The target was nuclear receptor 2C2-associated protein.

Target sequence: MTHSLVCSETLSRVSSVLNRNTRDFGKKHLFDKNEETCWNSDQGPCQWVMLEFPQCVCVSQLQIQFQGGFSSRRGRLEGSRGTEALCRIVDFYPEDNNSLQTFPVPATKLDRLKVTFEDMSDFFGRVVIYHLRVLGEKE

Starting antibody Fv, with heavy chain (HC) and light chain (LC) each numbered sequentially: VH: QVQLVQSGAEVKKPGASVKVSCKASGYSLTAISLNWVRQAPGQGLEWMGDIGGDDGDTQYDKKFQGRVTMTRDTSISTAYMELSRLRSDDTAVYYCARRPARAGPGATLAVWGQGTTVTVSS VL: DIQMTQSPSFLSASVGDRVTITCRASQGISSDLAWYQQKPEKAPKRLIYAVYRLDSGVPSRFSGSGSGTEFTLTISSLQPEDFATYYCQQSRSTLWTFGQGTKLEIK

The two are predicted to dock like this:
């Protein structure tokens, strides 16, 4: 019953894009299912992805594929509904490799989701992500 | 395996045009941008421009704006760089190149064609 | 435009020597720097990307460092196959530029 929640109406934003080159390194590459493309952040101590769903969803799983060497050791998932402030849902701890990693999420109803990456494996705090999947059920 | 194979050497007169081809294998030209770089004899590398993967949009260095056209035919997996109104100082090796396949981040060139020598002489 | 200036332009060294090549950017480029090796009659080969990350198959005697405007490529113990021309490349701007090159020759 779990399926991908990101759709064409989902609004997305990211903390930074390498070179501000959105064509080559921008957020759309998180969801385009293209094995050749990725979101490349700029440098920094903290990188994030923000999603706004067109309607409330119930998130239960997160899947992320990093480039090894450009991953984070600690991730933070936050969400909210309507005008409420973002609230912590769960922390997750990726491994530094190239595999598609799966992270369970306590079933949470939300229409805004923020994924924050900290403690990057890269010295300069860059993150490289080929796929970001948010799984669950629509309401 | 990703490969870029370019057309053969060309000899041209000043004022003519040259069209260099670059055939891609192991990936789709719509997946990622393709870049063109040239190198004059005894000189360094000079980025000329690129053509975008999904949109086919081009960006050119201002030195070549108005003289260069980058195109592609995705049905035969081939990209082209055409340089017009050739001058003797356009004599160079012309390379197509692309960013790495999962081998690292950033705007760098990891896969290169073998180069096409273009000689412009009267 | 961001100008990349390498020093030295020519370097003469012996097998076993430690060699350092410097690349200076005309303005800050953060960490957007790569190094290439080019042998005569060959296409350039990427050695280092993201300032310090070695490309696959590149020997550990190569290393990169730096940030901002100053970057270095170091070869800890030269081998015969390391005699080539080396280029740095910035990707901070959308108009990529290369350094003028450093030709490393056998002494």
């Amino acid at each position: 019953m779990t399926h991908s929640l990101v759709c064409s109406e989902t609004l997305s934003r990211v903390s930074s894009v390498l070179n501000r080159n959105t064509r080559d390194f921008g957020k759309k590459h998180l969801f385009d299912k293209n094995e050749e493309t990725c979101w490349n952040s700029d440098q920094g101590p903290c990188q994030w992805v923000m999603l706004e769903f067109p309607q409330c969803v119930c998130v239960s799983q997160l899947q992320i594929q990093f480039q090894g060497g450009f991953s984070s050791r600690r991730g933070r998932l936050e969400g909210s509904r309507g005008t409420e402030a973002l609230c912590r849902i769960v922390d997750f701890y990726p491994e530094d490799n190239n595999s598609l990693q799966t992270f369970p999420v306590p079933a949470t109803k939300l229409d805004r989701l923020k994924v924050t990456f900290e403690d990057m494996s890269d010295f300069f705090g860059r993150v490289v992500i080929y796929h970001l999947r948010v799984l669950g059920e629509k309401e | 395996q990703v490969q870029l194979v370019q057309s053969g050497a060309e000899v041209k007169k000043p004022g003519a045009s040259v069209k260099v081809s670059c055939k891609a294998s192991g990936y789709s030209l719509t997946a990622i941008s393709l870049n063109w770089v040239r190198q004059a004899p005894g000189q360094g590398l000079e980025w000329m421009g690129d053509i975008g993967g999904d949109d086919g949009d081009t960006q050119y260095d201002k030195k070549f704006q108005g003289r260069v056209t980058m195109t592609r035919d995705t049905s035969i997996s081939t990209a082209y760089m055409e340089l017009s109104r050739l001058r003797s100082d356009d004599t160079a090796v012309y390379y197509c190149a692309r960013r790495p396949a999962r081998a690292g981040p950033g705007a760098t060139l990891a896969v290169w064609g073998q180069g096409t020598t273009v000689t412009v002489s009267s | 435009d961001i100008q990349m200036t390498q020093s030295p332009s020519f370097l003469s060294a012996s097998v076993g020597d430690r060699v350092t090549i410097t690349c200076r950017a005309s303005q800050g480029i953060s960490s957007d720097l790569a190094w290439y090796q080019q042998k005569p009659e060959k296409a350039p080969k990427r050695l280092i990307y993201a300032v310090y990350r070695l490309d696959s198959g590149v020997p550990s005697r190569f290393s990169g460092s730096g940030s901002g405007t100053e970057f270095t490529l170091t070869i800890s113990s030269l081998q015969p196959e390391d005699f080539a021309t080396y280029y740095c490349q910035q990707s901070r701007s959308t108009l990529w530029t290369f350094g003028q090159g450093t030709k490393l020759e056998i002494k």

All structures and binding changes described here came from computational prediction, and none was measured.

## Candidate 1: HC 31 and 107

What A to Y at HC position 31 and A to E at HC position 107 did was reduce predicted binding. HC Y31 still lay against target E36 but lost the backbone hydrogen bond to target N34. HC E107 gave up alanine's contact with target F25, an aromatic surface that probably suited a methyl group better than a carboxylate.

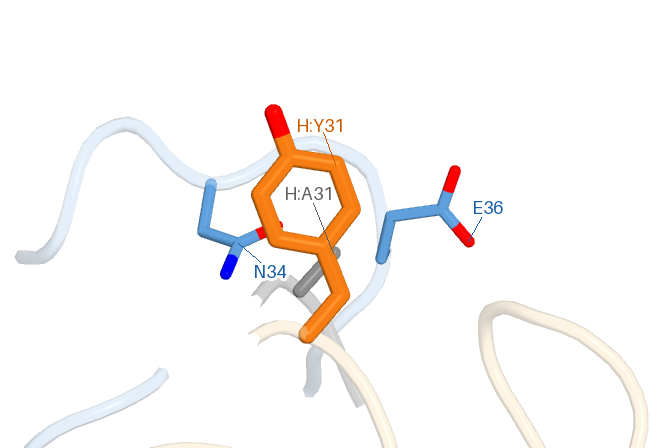
A to Y at HC position 31 beside target N34 and E36, with the old side chain gray, the new one orange and target residues blue. These views use one predicted model apiece and draw its polar contacts as dashes; the text counts only contacts that most of the models share.

## Candidate 2: LC 51 and 92

The sequence containing V to Y at LC position 51 and R to L at LC position 92 was predicted to bind far more loosely. In the parent, LC V51 rested on target F124, and LC R92 formed a salt bridge with target D42. The candidate could not be placed reliably, so crowding by the tyrosine remained only a possibility.

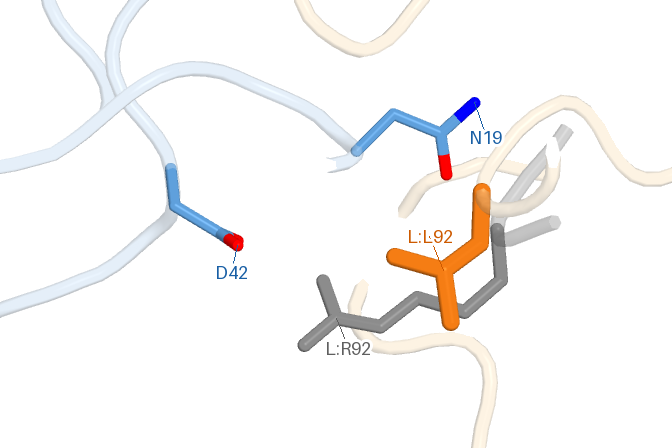
R to L at LC position 92, overlaid on the parent's pose, with target N19 and D42.

## Candidate 3: HC 52 and LC 93

G to Y at HC position 52 with S to Y at LC position 93: essentially no change in predicted binding. HC Y52 settled against target R23, whose salt bridging moved from HC D50 to HC D55 and D57. Bridges to target K28 and E36 disappeared, as did the backbone hydrogen bond from LC 93 to target N19. Gains and losses may have cancelled, and the parent was retained.

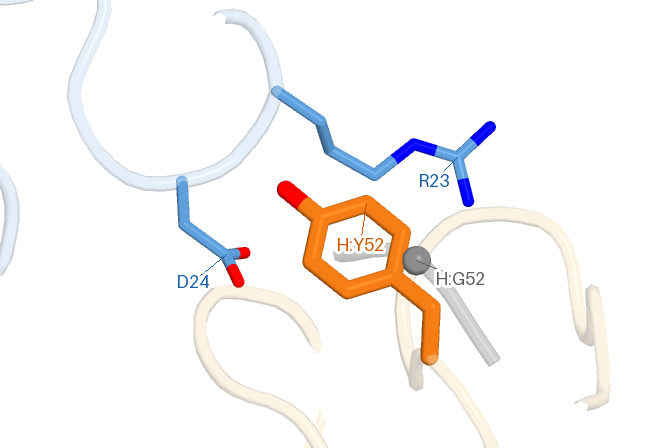
G to Y at HC position 52, with target R23 and D24.

## Candidate 4: LC 52 and 91

The effect of Y to W at LC position 52 and S to W at LC position 91 was to cut predicted binding sharply. LC Y52 had hydrogen-bonded to target D122 and the F123 backbone while packing against target F123 and F124. The LC S91 backbone had bonded to target N19. Losing the tyrosine hydroxyl or adding bulk might have hurt, but no dependable structure emerged to show which.

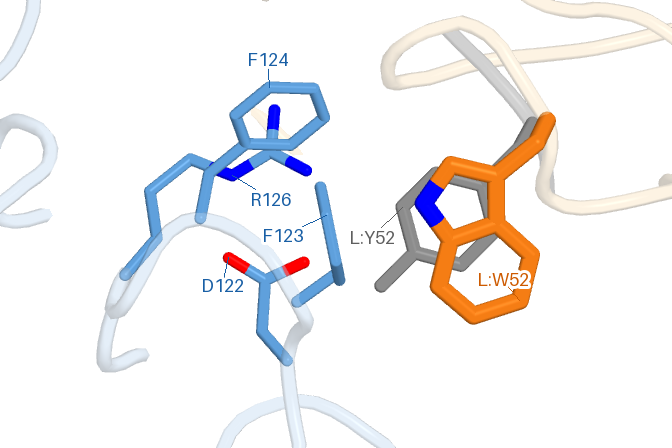
Y to W at LC position 52, overlaid on the parent's pose, with target D122, F123, F124 and R126.

## Candidate 5: HC 106 and LC 31

With G to Y at HC position 106 and S to T at LC position 31, the Fv was expected to bind much more weakly. HC G106 had grazed target L18, F25 and N40, perhaps leaving no room for a ring. LC S31 had hydrogen-bonded to target Q43 and R126, an arrangement that an extra methyl could disturb. The new contacts were too uncertain to describe.

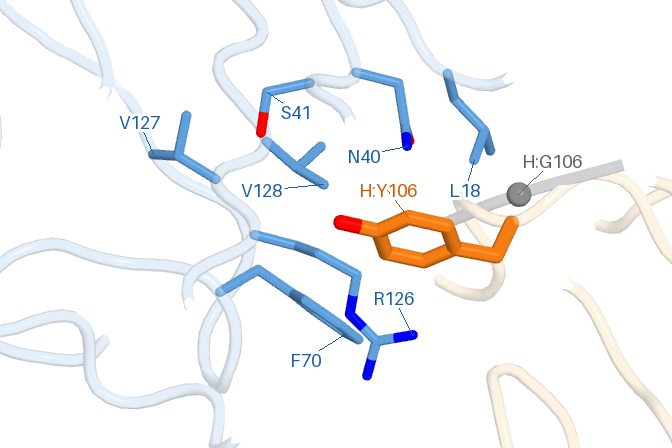
G to Y at HC position 106, with target residues including L18, N40 and F70.

## Candidate 6: HC 104 and LC 31

G to H at HC position 104 with S to V at LC position 31: a far worse predicted binder, without a trustworthy binding geometry. Valine lacked the hydroxyl that LC S31 had offered target Q43 and R126. HC G104 had only brushed target Q67, but its flexibility may have mattered to the CDR-H3 loop.

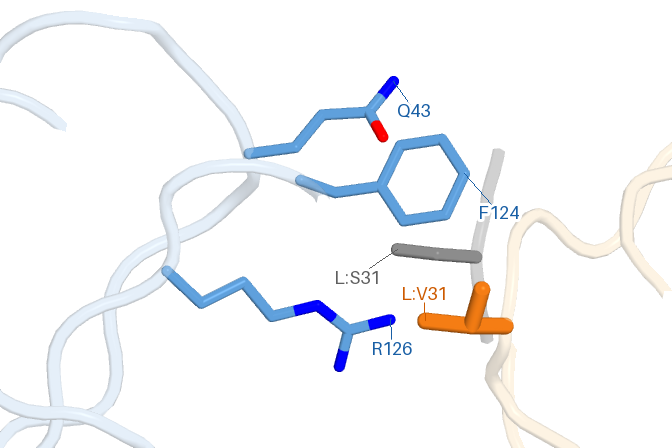
S to V at LC position 31, with target Q43, F124 and R126.

## Candidate 7: HC 99 and 103

What R to I at HC position 99 and A to Y at HC position 103 did was boost predicted binding. HC I99 kept arginine's contact with target F25 and added target D24, suggesting that a compact nonpolar side chain fitted well. HC Y103 merely skimmed target Q67, N98 and Y130, where alanine had skimmed only Q67, and HC P105 lost contact with target F70. This candidate became the parent.

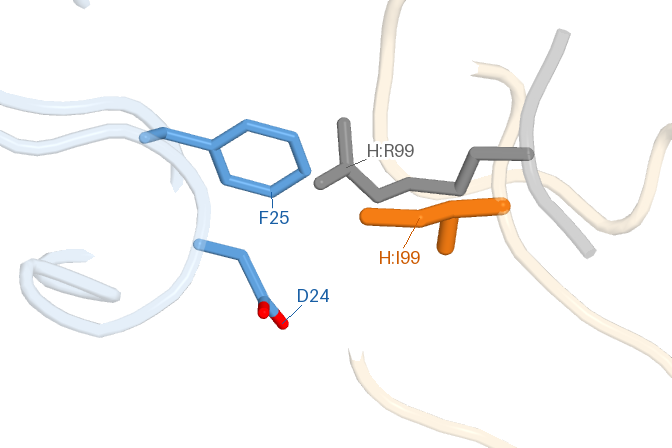
R to I at HC position 99, with target D24 and F25.

## Candidate 8: LC 53 and 92

The sequence containing R to K at LC position 53 and R to E at LC position 92 was predicted to bind more tightly. LC K53 preserved the hydrogen bond to the target G69 backbone and the packing against target F70. LC E92 surrendered the salt bridge to target D42, but the close approach of that acid to LC D32 also vanished, plausibly easing repulsion. LC D32 now met target L18, LC S91 added a hydrogen bond to target N19, and HC P105 regained target F70. Both mutations were carried forward.

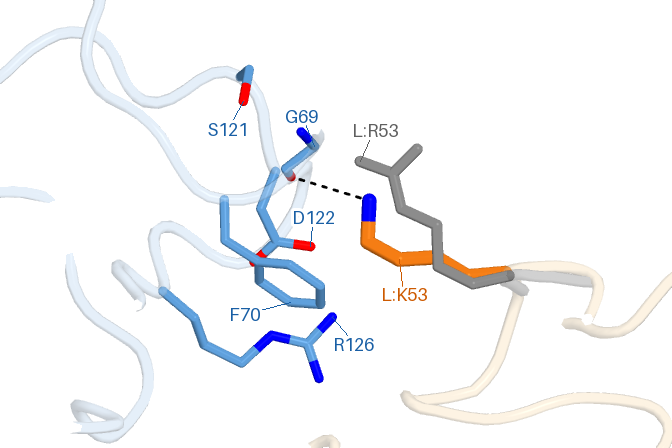
R to K at LC position 53, with target residues including G69, F70 and D122.

## Candidate 9: HC 103 and LC 93

Y to R at HC position 103 with S to R at LC position 93: about the same predicted binding. HC R103 lost the packing against target N98 but kept the hydrogen bond to target Q67, which came from its backbone. LC R93 brought a positive charge near target R20, where serine had only grazed target N19. Neither mutation was kept.

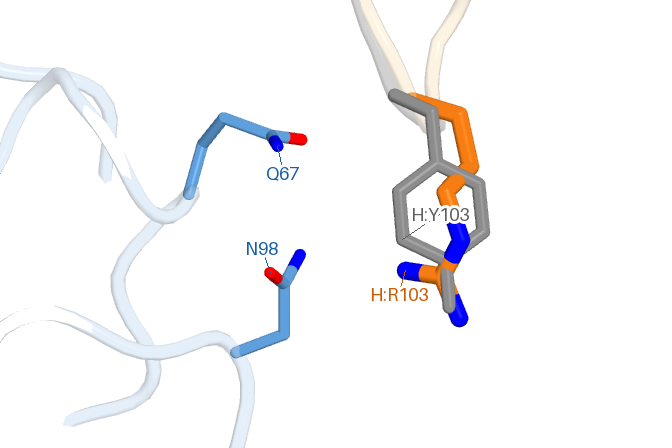
Y to R at HC position 103, with target Q67 and N98.

## Candidate 10: HC 55 and LC 91

The effect of D to E at HC position 55 and S to Q at LC position 91 was to strengthen predicted binding. LC Q91 retained serine's hydrogen bonds to target N19 and added one to target N21, probably because its amide reached farther. HC E55 lost aspartate's contact with target R23, while HC D57 gained a salt bridge to that arginine. Both mutations entered the parent.

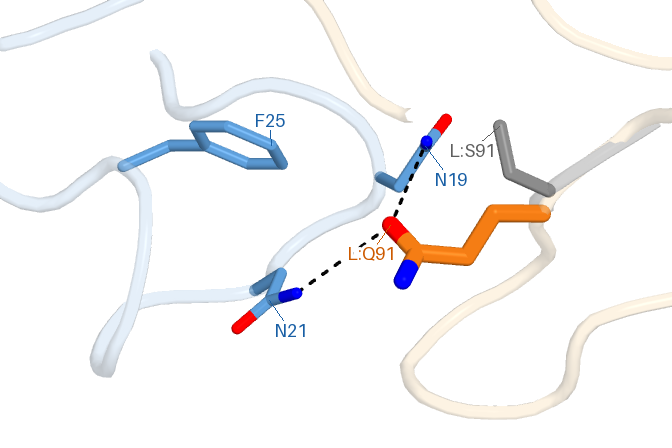
S to Q at LC position 91, with target N19, N21 and F25.

## Candidate 11: HC 99 and 107

With I to R at HC position 99 and A to L at HC position 107, the Fv was expected to bind more loosely. Both positions kept contact with target F25, and HC L107 also reached target N40. HC R99 traded packing against target D24 for a hydrogen bond to the target E36 backbone. These gains apparently did not offset the losses, which included HC S33's hydrogen bond to target D24 and HC A101's contact with target E36.

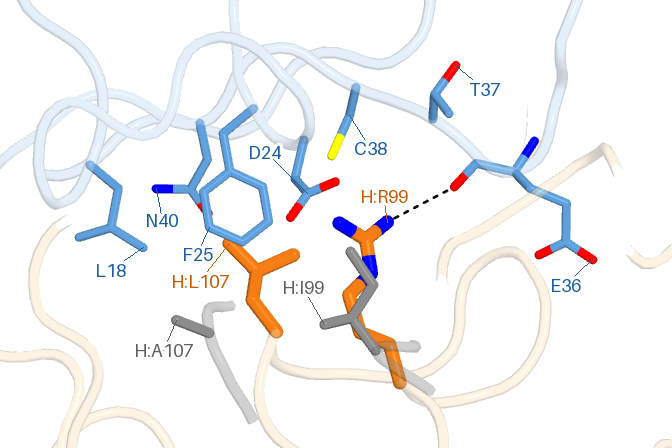
I to R at HC position 99 and A to L at HC position 107, with target residues including D24, F25, E36 and N40.

## Candidate 12: HC 99 and LC 92

I to R at HC position 99 with E to R at LC position 92: a worse predicted binder. LC R92 replaced a residue with no stable contact and did not recover its bridge to target D42, although LC K53 gained one to target D122. HC 99, S33 and A101 lost the same contacts as in candidate 11, suggesting that HC R99 unsettled this patch.

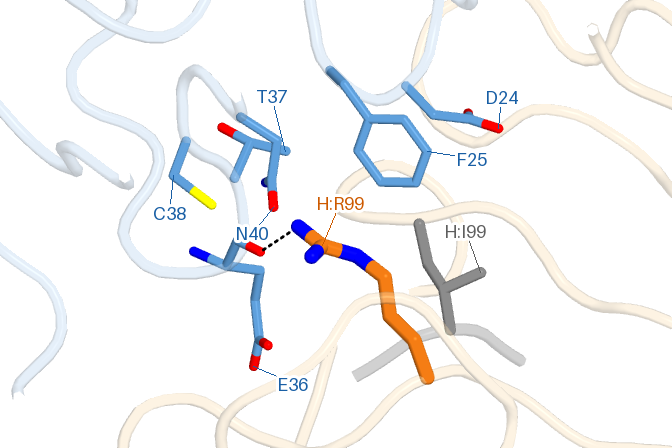
I to R at HC position 99, with target residues including D24, F25 and E36.

## Candidate 13: HC 101 and LC 92

What A to R at HC position 101 and E to R at LC position 92 did was greatly reduce predicted binding. HC A101 had sat against target E36, which arginine scarcely contacted despite its opposite charge, and HC I99 lost target D24. LC R92 did restore its bridge to target D42, but that apparently could not compensate.

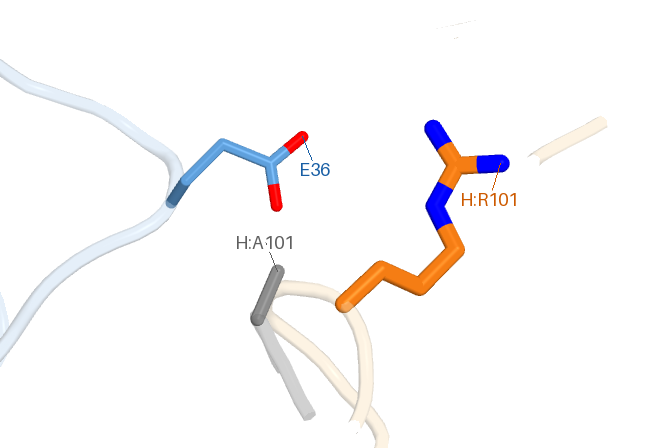
A to R at HC position 101, with target E36.

## Candidate 14: HC 101 and LC 30

The sequence containing A to R at HC position 101 and S to V at LC position 30 was predicted to bind far more loosely. HC R101 lay against target F25 instead of E36, while HC I99 lost both target D24 and F25, as though the arginine had displaced it. LC V30 lacked serine's hydrogen bond to target N19.

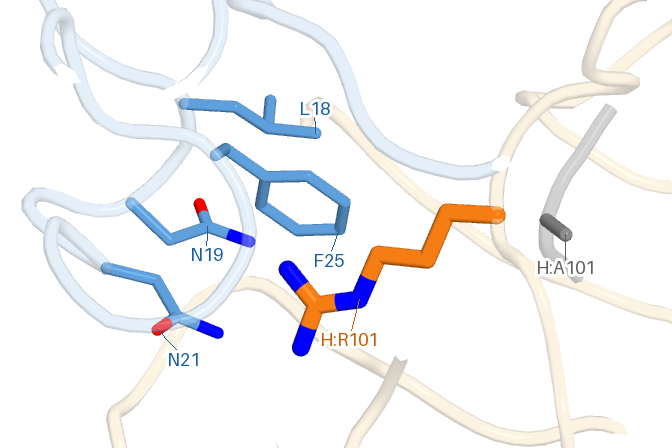
A to R at HC position 101, with the parent overlaid on the new pose, beside target L18, N19, N21 and F25.

## Candidate 15: LC 30 and 93

S to H at LC position 30 with S to L at LC position 93: no appreciable change in predicted binding. LC H30 exchanged a hydrogen bond to target N19 for one to target D42. LC 93, previously peripheral, gained packing against target R20 and backbone hydrogen bonds to target N19 and N21, while HC R102 lost packing against target E35. The contacts did not clearly explain the tie, and the parent stood.

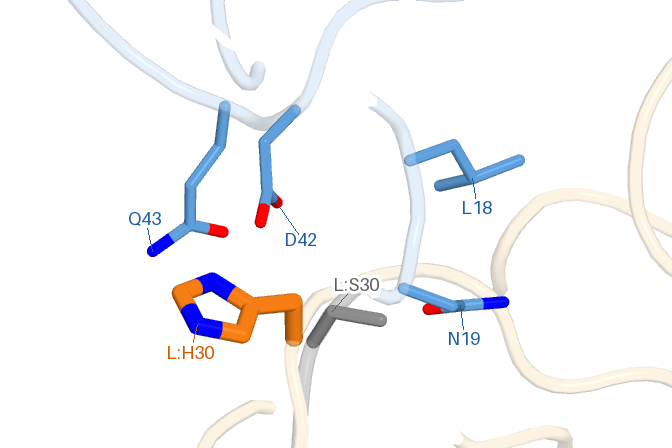
S to H at LC position 30, with target L18, N19, D42 and Q43.

## The resulting interface

Candidate 10 was the best design, predicted to bind far better than the starting Fv. It carried HC E55, I99 and Y103 with LC K53, Q91 and E92. Because the mutations came in pairs, none could be credited alone.

Final sequence: VH: QVQLVQSGAEVKKPGASVKVSCKASGYSLTAISLNWVRQAPGQGLEWMGDIGGDEGDTQYDKKFQGRVTMTRDTSISTAYMELSRLRSDDTAVYYCARIPARYGPGATLAVWGQGTTVTVSS VL: DIQMTQSPSFLSASVGDRVTITCRASQGISSDLAWYQQKPEKAPKRLIYAVYKLDSGVPSRFSGSGSGTEFTLTISSLQPEDFATYYCQQQESTLWTFGQGTKLEIK

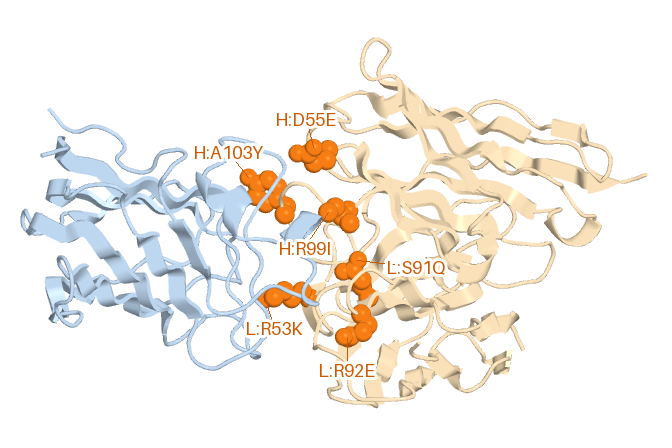
The final complex, with the target pale blue, the binder pale orange and side chains that differ from the start as orange spheres.

On the HC, the predictions favored nonpolar side chains of modest size: I99 and A107 against target F25, A101 against target E36, and P105 against target F70 and V128. Charged partners surrounded them, with HC D50 and D57 at target R23, HC R98 at target E36, and HC R102 bonding to target E35, Q65 and H131.

On the LC, they favored Y52, whose ring and hydroxyl matched target D122 to F124, with V51 beside it. Polar side chains served elsewhere: LC S31 at target Q43, LC Q91 at target N19 and N21, and LC K53 at the target G69 backbone. A salt bridge from LC 92 was dispensable.

The predictions disfavored candidates with arginine at HC 99 or 101, despite the nearby target acids. They also went against those with larger residues at HC 31, 104, 106 or 107, branched residues at LC 31, or bulkier aromatics at LC 51, 52 or 91, although in each case the accompanying mutation may have been responsible.